Designing an antibody against Sulfurisphaera tokodaii GlmS

The target was glutamine--fructose-6-phosphate aminotransferase (GlmS) from Sulfurisphaera tokodaii.

Target sequence used: VIEEIKNAERVIVIGAGTSYHAGLYFSIELNRLGINSLPVIASEYYNVRSKKGDLVFAISQSGETIDVLQGIRMMRNSGAKIISLTNVIESAIARESDYKIYMRAGPEIGVAATKTFTTQLASILFILSVLKKENLKKMEK

Starting antibody variable domains, each chain numbered sequentially: VH: EVQLVQSGAEVKKPGATVKISCKVSGGTFSSYAIHWVQQAPGKGLEWMGRINPSGGSTYYNQKFKDKATITADKSTDTAYMELSSLRSEDTAVYFCARGTYSGYDAPDYFDYWGQGTLVTVSS VL: DIQMTQSPSSVSASVGDRVTITCKASQGIDSYVAWYQQKPGKAPKLLIYAADSLQSGVPSRFSGSGSGTDFTLTISSLQPEDFATYYCQQYDSYTFGGGTKVEIK

A model of the two together, with the target as the first chain:
């Protein structure tokens, strides 16, 4: 996963609702690291023309978000690779992804959307921390 | 397993109308566009149009816009194509094919195909 | 309309031969190209999408390449079941090439 992000010509981050906001944060931090990135509201996926060399990072806790699913289907048509960040093994989005990251949040009772966002951010922060360590290695050389 | 099963062969006279059905099983019907493709005898493939079953929106190849009418029935998971004012040059095999998503008119290829329906127009 | 010029129109080949089929688009279409195989009396079968991505269940002897306007389907070692007609398709606006019939020499 880290190698795919580093080697992508552009990282398209797609999500709906709170997942979009987590994706926006991820995209901003990727750009700060020198990795070209574009955040996309899932319902507006049709405004983006994907290309071979793009990496699509799809954020969906359920793995069944319809606009995200339609977006990754359209973007795969150009040969883009798909990474999914979901909490459901065998979900539609996970099954249709080339690479899969599963959030490790347990079952929740109560305000699930808030806990879902925190888990998405935790996964994103971990990815960013590994990418930052790789950048420090390059600078030492 | 996704399958597209088309109605049987038809023999029609010039001026007649034919309606071809394409029943989709093994998947979510409204999630995928249904396309129609003509293959005249001994000829290649030609795209005719498509329908997005969820909203019923259609888009046609200009060559066929006055010949073909594409519809869908979500309650039976079936798409239809009606050909009107049939002429001898309409003699062909007609295929339905499934796209990979249902949305705006954007790039798509066809991963599942119906078996084809021969329509013969003769006097 | 985007025209797809497919060549050759036919090729005579033996089992084990390497077969190359080309398509040229009249304008740039990125990698929005699919390749289909069609046997007589049957529906087309998807082989390649996105110019070079192999469809699940398709043998690895089939490969695609190209981007922009020039695209190629290659069969690395022709098998008896590969004698068929092959079509390229640009799927930006859905135009097929004229087809290439692969025949037994």
């Amino acid at each position: 996963v880290i190698e795919e992000i580093k080697n992508a010509e552009r990282v398209i981050v797609i999500g709906a609702g709170t997942s979009y906001h987590a994706g926006l944060y991820f995209s901003i931090e990727l750009n700060r690291l020198g990795i070209n990135s574009l955040p996309v509201i899932a319902s507006e996926y049709y405004n983006v023309r994907s290309k071979k060399g793009d990496l699509v990072f799809a954020i969906s806790q359920s793995g069944e978000t319809i606009d995200v699913l339609q977006g990754i289907r359209m973007m795969r048509n150009s040969g883009a690779k798909i990474i999914s960040l979901t909490n459901v093994i065998e979900s539609a989005i996970a099954r249709e992804s080339d690479y899969k990251i599963y959030m490790r949040a347990g079952p929740e009772i109560g305000v699930a959307a808030t806990k879902t966002f925190t888990t998405q951010l935790a996964s994103i922060l971990f990815i960013l921390s590994v990418l930052k360590k790789e950048n420090l290695k390059k600078m030492e050389k | 397993e996704v399958q597209l099963v088309q109605s049987g062969a038809e023999v029609k006279k010039p001026g007649a109308t034919v309606k071809i059905s394409c029943k989709v099983s093994g998947g979510t019907f409204s999630s995928y566009a249904i396309h129609w493709v003509q293959q005249a005898p001994g000829k290649g493939l030609e795209w005719m149009g498509r329908i997005n079953p969820s909203g019923g929106s259609t888009y046609y190849n200009q060559k066929f816009k006055d010949k073909a009418t594409i519809t869908a029935d979500k309650s039976t998971d079936t798409a239809y194509m009606e050909l009107s004012s049939l002429r001898s040059e309409d003699t062909a095999v007609y295929f339905c094919a499934r796209g990979t998503y249902s949305g705006y008119d954007a790039p798509d290829y066809f991963d599942y195909w119906g078996q084809g329906t021969l329509v013969t127009v003769s006097s | 309309d985007i025209q797809m010029t497919q060549s050759p129109s036919s090729v005579s080949a033996s089992v084990g031969d390497r077969v190359t089929i080309t398509c040229k688009a009249s304008q740039g279409i990125d990698s929005y190209v699919a390749w289909y195989q069609q046997k007589p009396g049957k529906a087309p079968k998807l082989l390649i999408y996105a110019a070079d991505s192999l469809q699940s269940g398709v043998p690895s002897r089939f490969s695609g390449s190209g981007s922009g306007t020039d695209f190629t389907l290659t069969i690395s070692s022709l098998q008896p079941e590969d004698f068929a007609t092959y079509y390229c398709q640009q799927y930006d606006s859905y135009t097929f090439g004229g087809g290439t019939k692969v025949e037994i020499k």

None of the structures or outcomes here came from experiment; all were predictions of a model.

The first step changed light-chain aspartate 30 to glutamine. The aspartate had formed a salt bridge with the target's Arg49. Mutated this way, the antibody was predicted to bind far less strongly, so the starting design remained the reference, meaning the best design so far. The model could no longer place the antibody on the target with any confidence. Glutamine can hydrogen-bond but has no charge, which suggested that the attraction to Arg49 mattered.

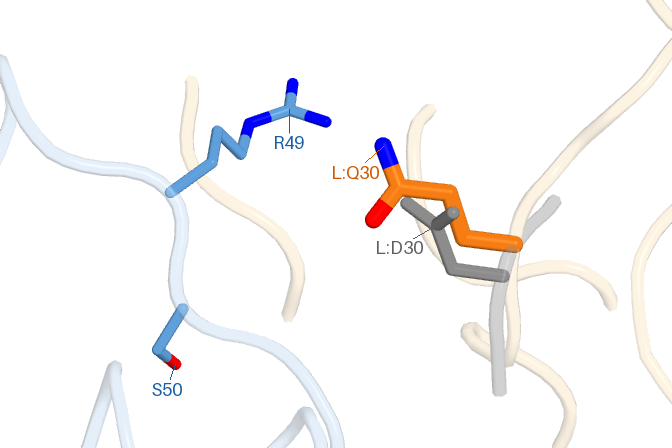
Light-chain aspartate 30 to glutamine, with the old side chain in gray, the new one in orange, and the target's Arg49 and Ser50 in blue. Here and below, any dashes link polar atoms that lie close in one sampled model; the text counts only contacts that most of the models share.

The second step paired two heavy-chain mutations, arginine 50 to tryptophan and aspartate 105 to serine. Neither old residue had a lasting contact with the target. The result was likely a better binder, by the model's estimate, and became the reference. Trp50 found no consistent partner, while Ser105 just brushed the target's Tyr46. Heavy-chain Pro107 also took over from Ala106 in resting against the target's Met74. Shedding an unpaired charge near an aromatic surface may have helped, but this step could not separate the two mutations.

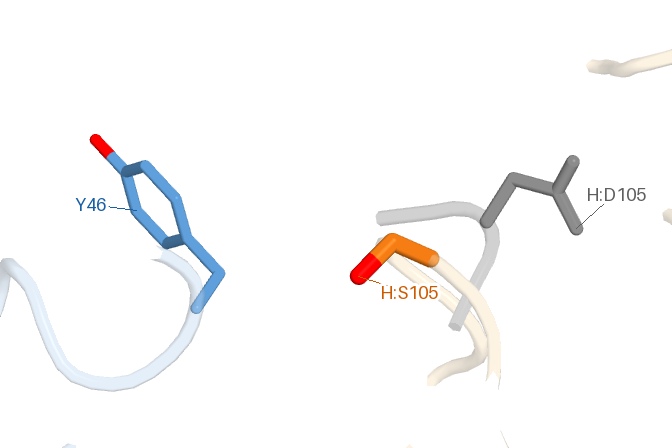
Heavy-chain aspartate 105 to serine, beside the target's Tyr46.

Next, heavy-chain tryptophan 50 went back to arginine, and heavy-chain tyrosine 104 to tryptophan. In the reference, neither old residue touched the target reliably. Taken together, the mutations appeared to favor binding in the model, and both were carried forward. Trp104 lay against the target's Tyr46, Arg50 had no regular contact, and heavy-chain Asp108 lost its hydrogen bond to the target's Asn77. Aromatic packing plausibly contributed, although the gain could not be assigned to the larger ring alone. Tryptophan at position 50 was evidently dispensable.

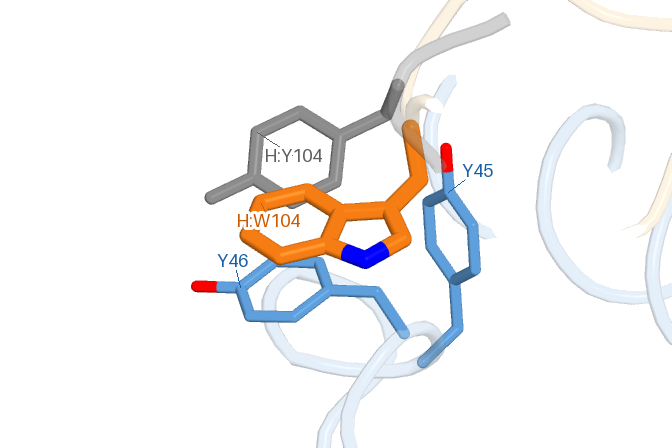
Heavy-chain tyrosine 104 to tryptophan, with the target's Tyr45 and Tyr46.

The fourth step took heavy-chain alanine 33 to threonine, at a position in the first heavy-chain loop with no persistent target contact. This variant was predicted to lower affinity and was set aside. Thr33 did not engage the target either, but other contacts shifted. Heavy-chain Tyr101 and Pro107 came away from the target's Arg73 and Met74, respectively, despite new hydrogen bonds elsewhere to its Tyr45 and Asn77. The branched side chain may have nudged the neighboring loops out of a better fit.

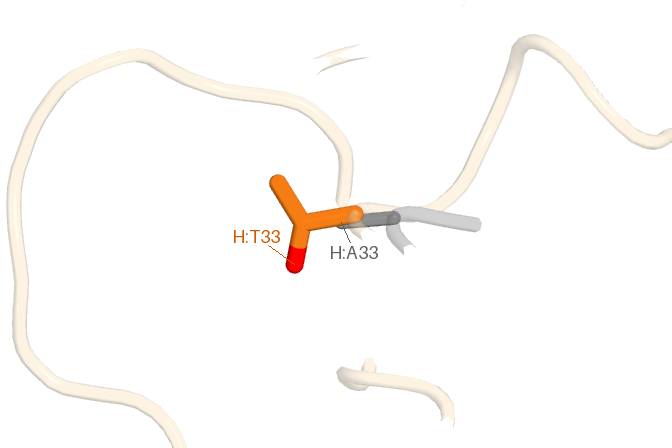
Heavy-chain alanine 33 to threonine, with no target residue near enough to draw.

Then came three heavy-chain mutations at once: tryptophan 104 to tyrosine, serine 105 to threonine and alanine 106 to serine. Trp104 had rested on the target's Tyr46, Ser105 now had no stable contact, and Ala106 had grazed the target's Met74. Afterward, the modelled antibody held on about as tightly as the reference, which was kept. Tyr104 still met Tyr46, while Thr105 and Ser106 had no lasting partners. Either aromatic ring seemed able to serve at position 104.

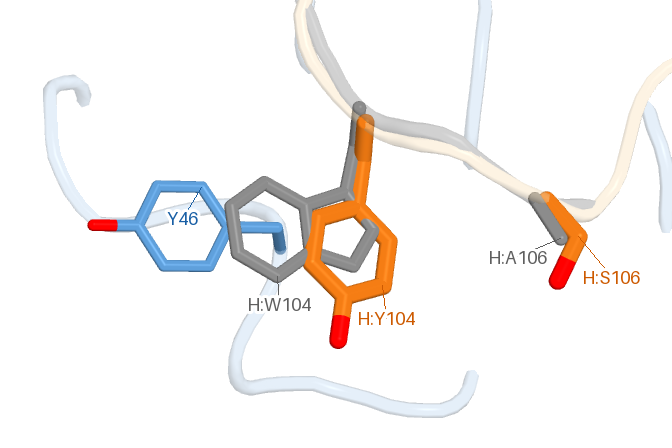
Heavy-chain tryptophan 104 to tyrosine and alanine 106 to serine, near the target's Tyr46.

The sixth step, again in the heavy chain, combined tyrosine 59 to serine, tryptophan 104 to tyrosine and serine 105 to threonine. Only Trp104 had been in regular contact, with the target's Tyr46. As for this combination, the antibody ended up with about the same predicted binding, and the reference stood. Tyr104 preserved the packing, and heavy-chain Ser102 added a hydrogen bond to the target's Gln70. Ser59 and Thr105 stayed unengaged, which probably explained why they were tolerated.

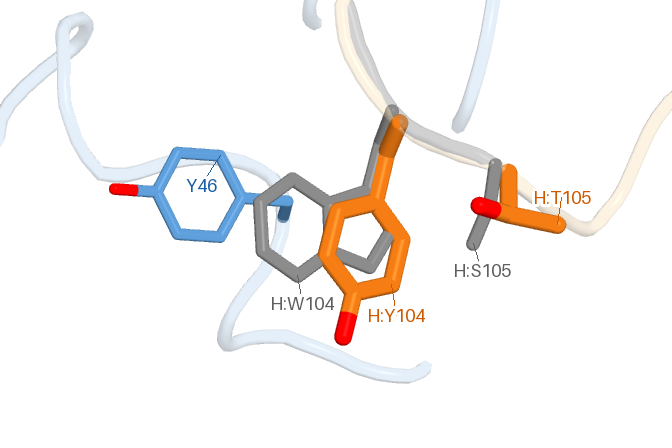
Heavy-chain tryptophan 104 to tyrosine and serine 105 to threonine, near the target's Tyr46.

The seventh step changed heavy-chain tyrosine 32 to aspartate. The tyrosine had both lain against the target's Arg73 and hydrogen-bonded to it. With this mutation, the antibody was expected to bind far less strongly, and the change was dropped. No trustworthy arrangement of the complex emerged. An acid might seem a natural partner for arginine, but aspartate is short and has no ring, so it probably could replace neither the reach nor the flat surface of tyrosine.

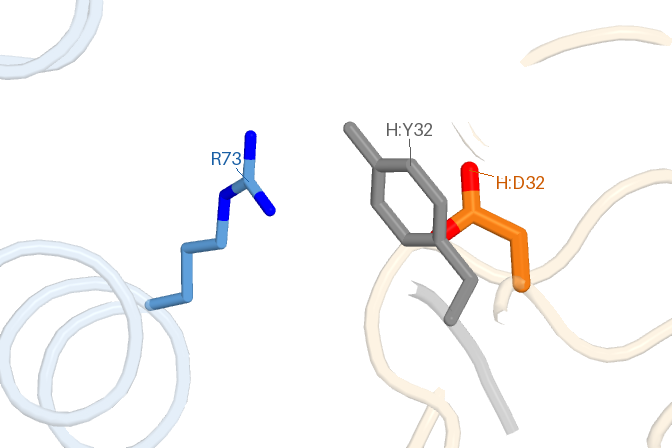
Heavy-chain tyrosine 32 to aspartate, beside the target's Arg73.

Back in the third heavy-chain loop, the next step took tyrosine 101 to leucine. That ring had nestled against the target's Tyr45, Arg73 and Met74. The model judged this likely a far poorer binder than the reference, and it was not kept. Leu101 still reached Arg73 and Met74 but missed Tyr45, which heavy-chain Trp104 picked up instead. Meanwhile, the backbones of heavy-chain Ser31 and Ser102 lost their hydrogen bonds to the target's Gln70. Being hydrophobic was apparently not enough, and the tyrosine may also have held the surrounding loops in position.

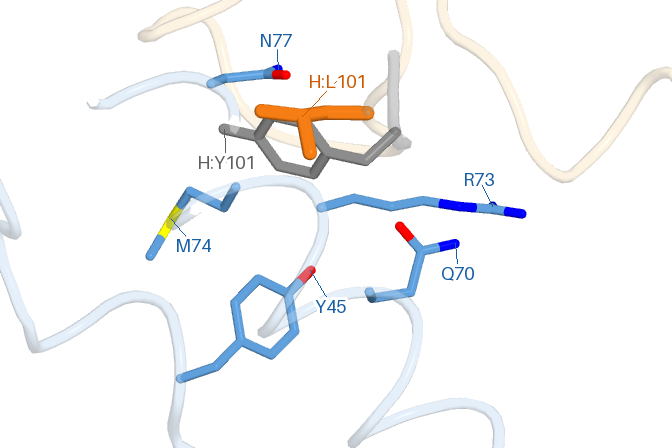
Heavy-chain tyrosine 101 to leucine, among the target's Tyr45, Gln70, Arg73, Met74 and Asn77.

The ninth step changed light-chain serine 31 to threonine. The serine had only skimmed the target's Lys52 and Ser78. Taken on its own, the mutation appeared to favor predicted binding slightly, and this design became the reference. Thr31 leaned on Lys52 and hydrogen-bonded to the backbone of Ser78. In exchange, light-chain Asp30 lost its contact with the target's Lys51, and light-chain Ala50 its backbone hydrogen bond to Lys52. The extra methyl group may have improved the local fit, with those losses keeping the benefit marginal.

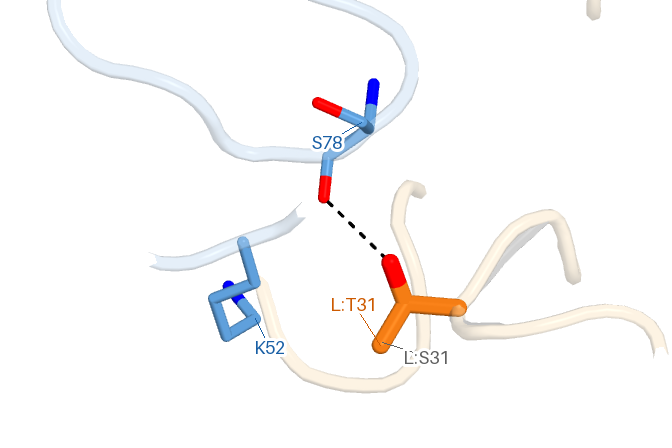
Light-chain serine 31 to threonine, with the target's Lys52 and Ser78.

The tenth step combined heavy-chain serine 102 to threonine, heavy-chain serine 105 to threonine and light-chain threonine 31 to serine. Ser102 had bonded through its backbone to the target's Gln70, Ser105 had no fixed partner, and Thr31 had engaged the target's Lys52 and Ser78. The variant was computed to lower affinity and was discarded. Thr102 kept the backbone bond and added hydrogen bonds to the target's Tyr45 and Gln70, while light-chain Ser31 made only faint contact. Those added bonds did not explain the result, though a branched residue at 102 might have strained the loop.

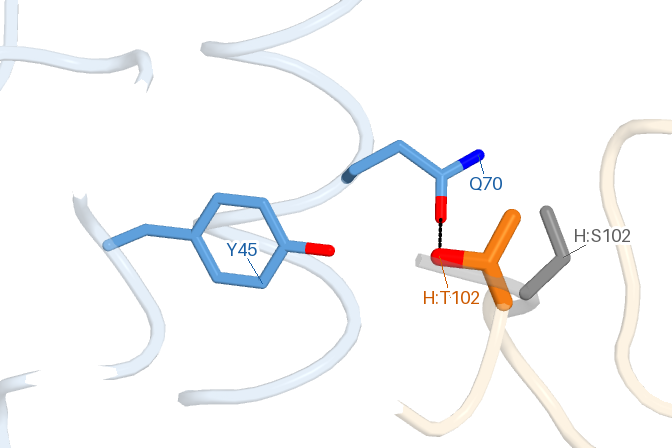
Heavy-chain serine 102 to threonine, with the target's Tyr45 and Gln70.

Next was light-chain threonine 31 to alanine, replacing the residue that met the target's Lys52 and Ser78. After this mutation, the antibody was predicted to hold on about as tightly as the reference, which stayed in place. Ala31 hardly reached either residue, but light-chain Asp30 regained its contact with the target's Lys51, and light-chain Ala50 its bond to Lys52. The two sets of contacts seemed nearly interchangeable.

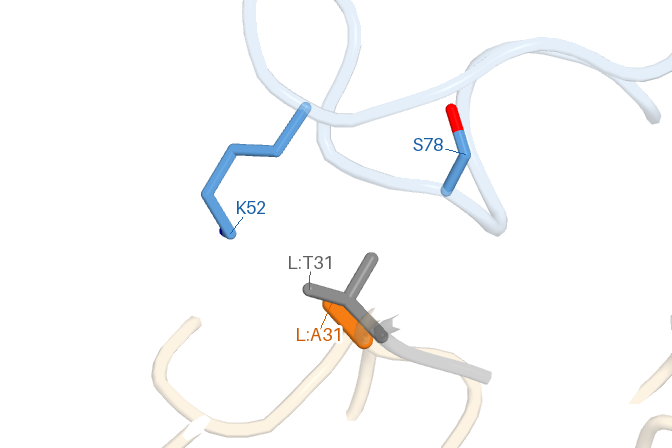
Light-chain threonine 31 to alanine, with the target's Lys52 and Ser78.

The twelfth step took heavy-chain serine 105 to threonine and light-chain threonine 31 to serine. Of the two, only Thr31 had engaged the target, at Lys52 and Ser78. As for this pair, the modelled antibody ended up binding about as well as before, and the reference was unchanged. Thr105 found no partner and light-chain Ser31 touched only lightly. Contacts returned at light-chain Asp30 and Ala50, perhaps offsetting lost heavy-chain hydrogen bonds to the target's Gln70 and Arg73. Since the tenth step differed only by heavy-chain Thr102, that residue was the likely cause of the earlier decline.

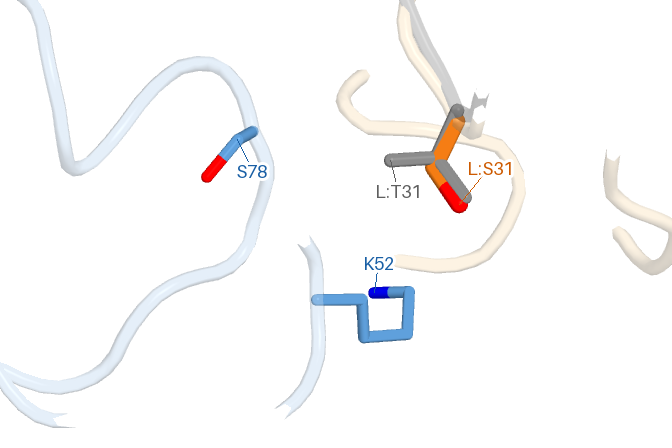
Light-chain threonine 31 to serine, beside the target's Lys52 and Ser78.

The thirteenth step made two light-chain mutations, threonine 31 to serine and tyrosine 94 to tryptophan. Thr31 had the same contacts with the target's Lys52 and Ser78, and Tyr94 had none that lasted. Changed in this way, the antibody was predicted to bind less strongly, and neither mutation was retained. Ser31 again touched lightly, Trp94 had no consistent contact, and heavy-chain Pro107 slipped off the target's Met74. Because serine at 31 had made only a slight difference alone, suspicion fell on the bulky tryptophan, perhaps acting through the neighboring heavy-chain loop.

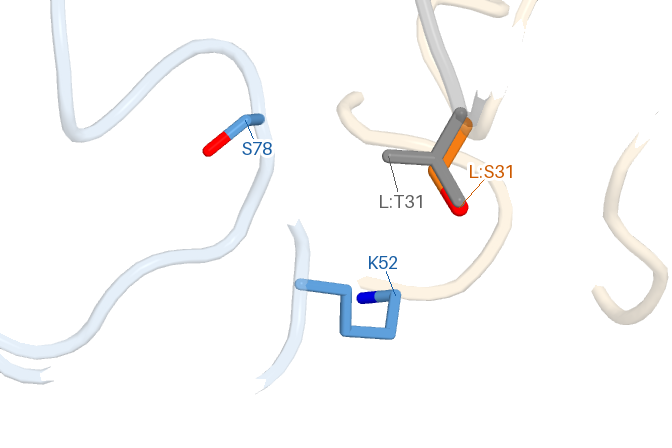
Light-chain threonine 31 to serine, shown with the target's Lys52 and Ser78.

The fourteenth step paired heavy-chain tryptophan 104 to tyrosine with light-chain serine 53 to aspartate. Trp104 had rested on the target's Tyr46, and Ser53 had grazed its Lys52. Taken together, the mutations appeared neutral for predicted binding, and the reference was kept. Tyr104 maintained the ring contact, and Asp53 formed a salt bridge with Lys52. That lysine was already paired with light-chain Asp52, so a second acid may have had little to add.

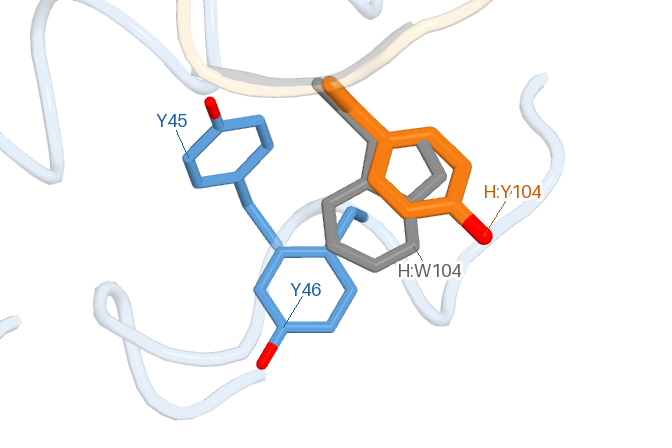
Heavy-chain tryptophan 104 to tyrosine, with the target's Tyr45 and Tyr46.

The best design overall came from the ninth step. It carried heavy-chain tyrosine 104 to tryptophan, heavy-chain aspartate 105 to serine and light-chain serine 31 to threonine. It was predicted to be far better than the start, with moderate confidence in the modelled interface.

Its sequence was: VH: EVQLVQSGAEVKKPGATVKISCKVSGGTFSSYAIHWVQQAPGKGLEWMGRINPSGGSTYYNQKFKDKATITADKSTDTAYMELSSLRSEDTAVYFCARGTYSGWSAPDYFDYWGQGTLVTVSS VL: DIQMTQSPSSVSASVGDRVTITCKASQGIDTYVAWYQQKPGKAPKLLIYAADSLQSGVPSRFSGSGSGTDFTLTISSLQPEDFATYYCQQYDSYTFGGGTKVEIK

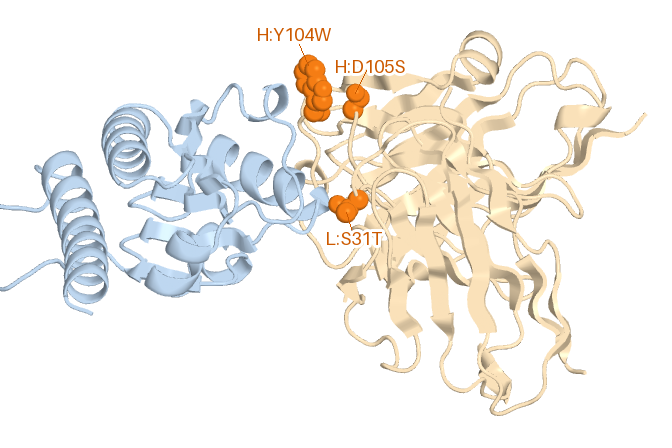
The whole final complex, with the target in pale blue, the antibody in pale orange, and the side chains that differ from the start as orange spheres.

So what did this target want from a binder? Along its helices, the predictions favored heavy-chain aromatics: Tyr32 against the target's Arg73, Tyr101 across its Tyr45, Arg73 and Met74, and either tryptophan or tyrosine at 104 against its Tyr46. Heavy-chain backbone groups bonded to the target's Gln70, while heavy-chain Thr100, Pro107 and Tyr109 and light-chain Tyr32 and Tyr91 surrounded its Asn77. Along the target's basic loop, the favored design offered acids, with light-chain Asp30 and Asp92 facing Arg49 and light-chain Asp52 facing Lys52, although only Asp30 was put to the test.

The predictions also favored a small neutral residue at heavy-chain 105 and, narrowly, threonine over serine at light-chain 31. They argued against removing the charge at light-chain 30 or the rings at heavy-chain 32 and 101, against threonine at heavy-chain 33 or 102, and probably against tryptophan at light-chain 94. An extra hydrogen bond or salt bridge did not by itself signal a better design.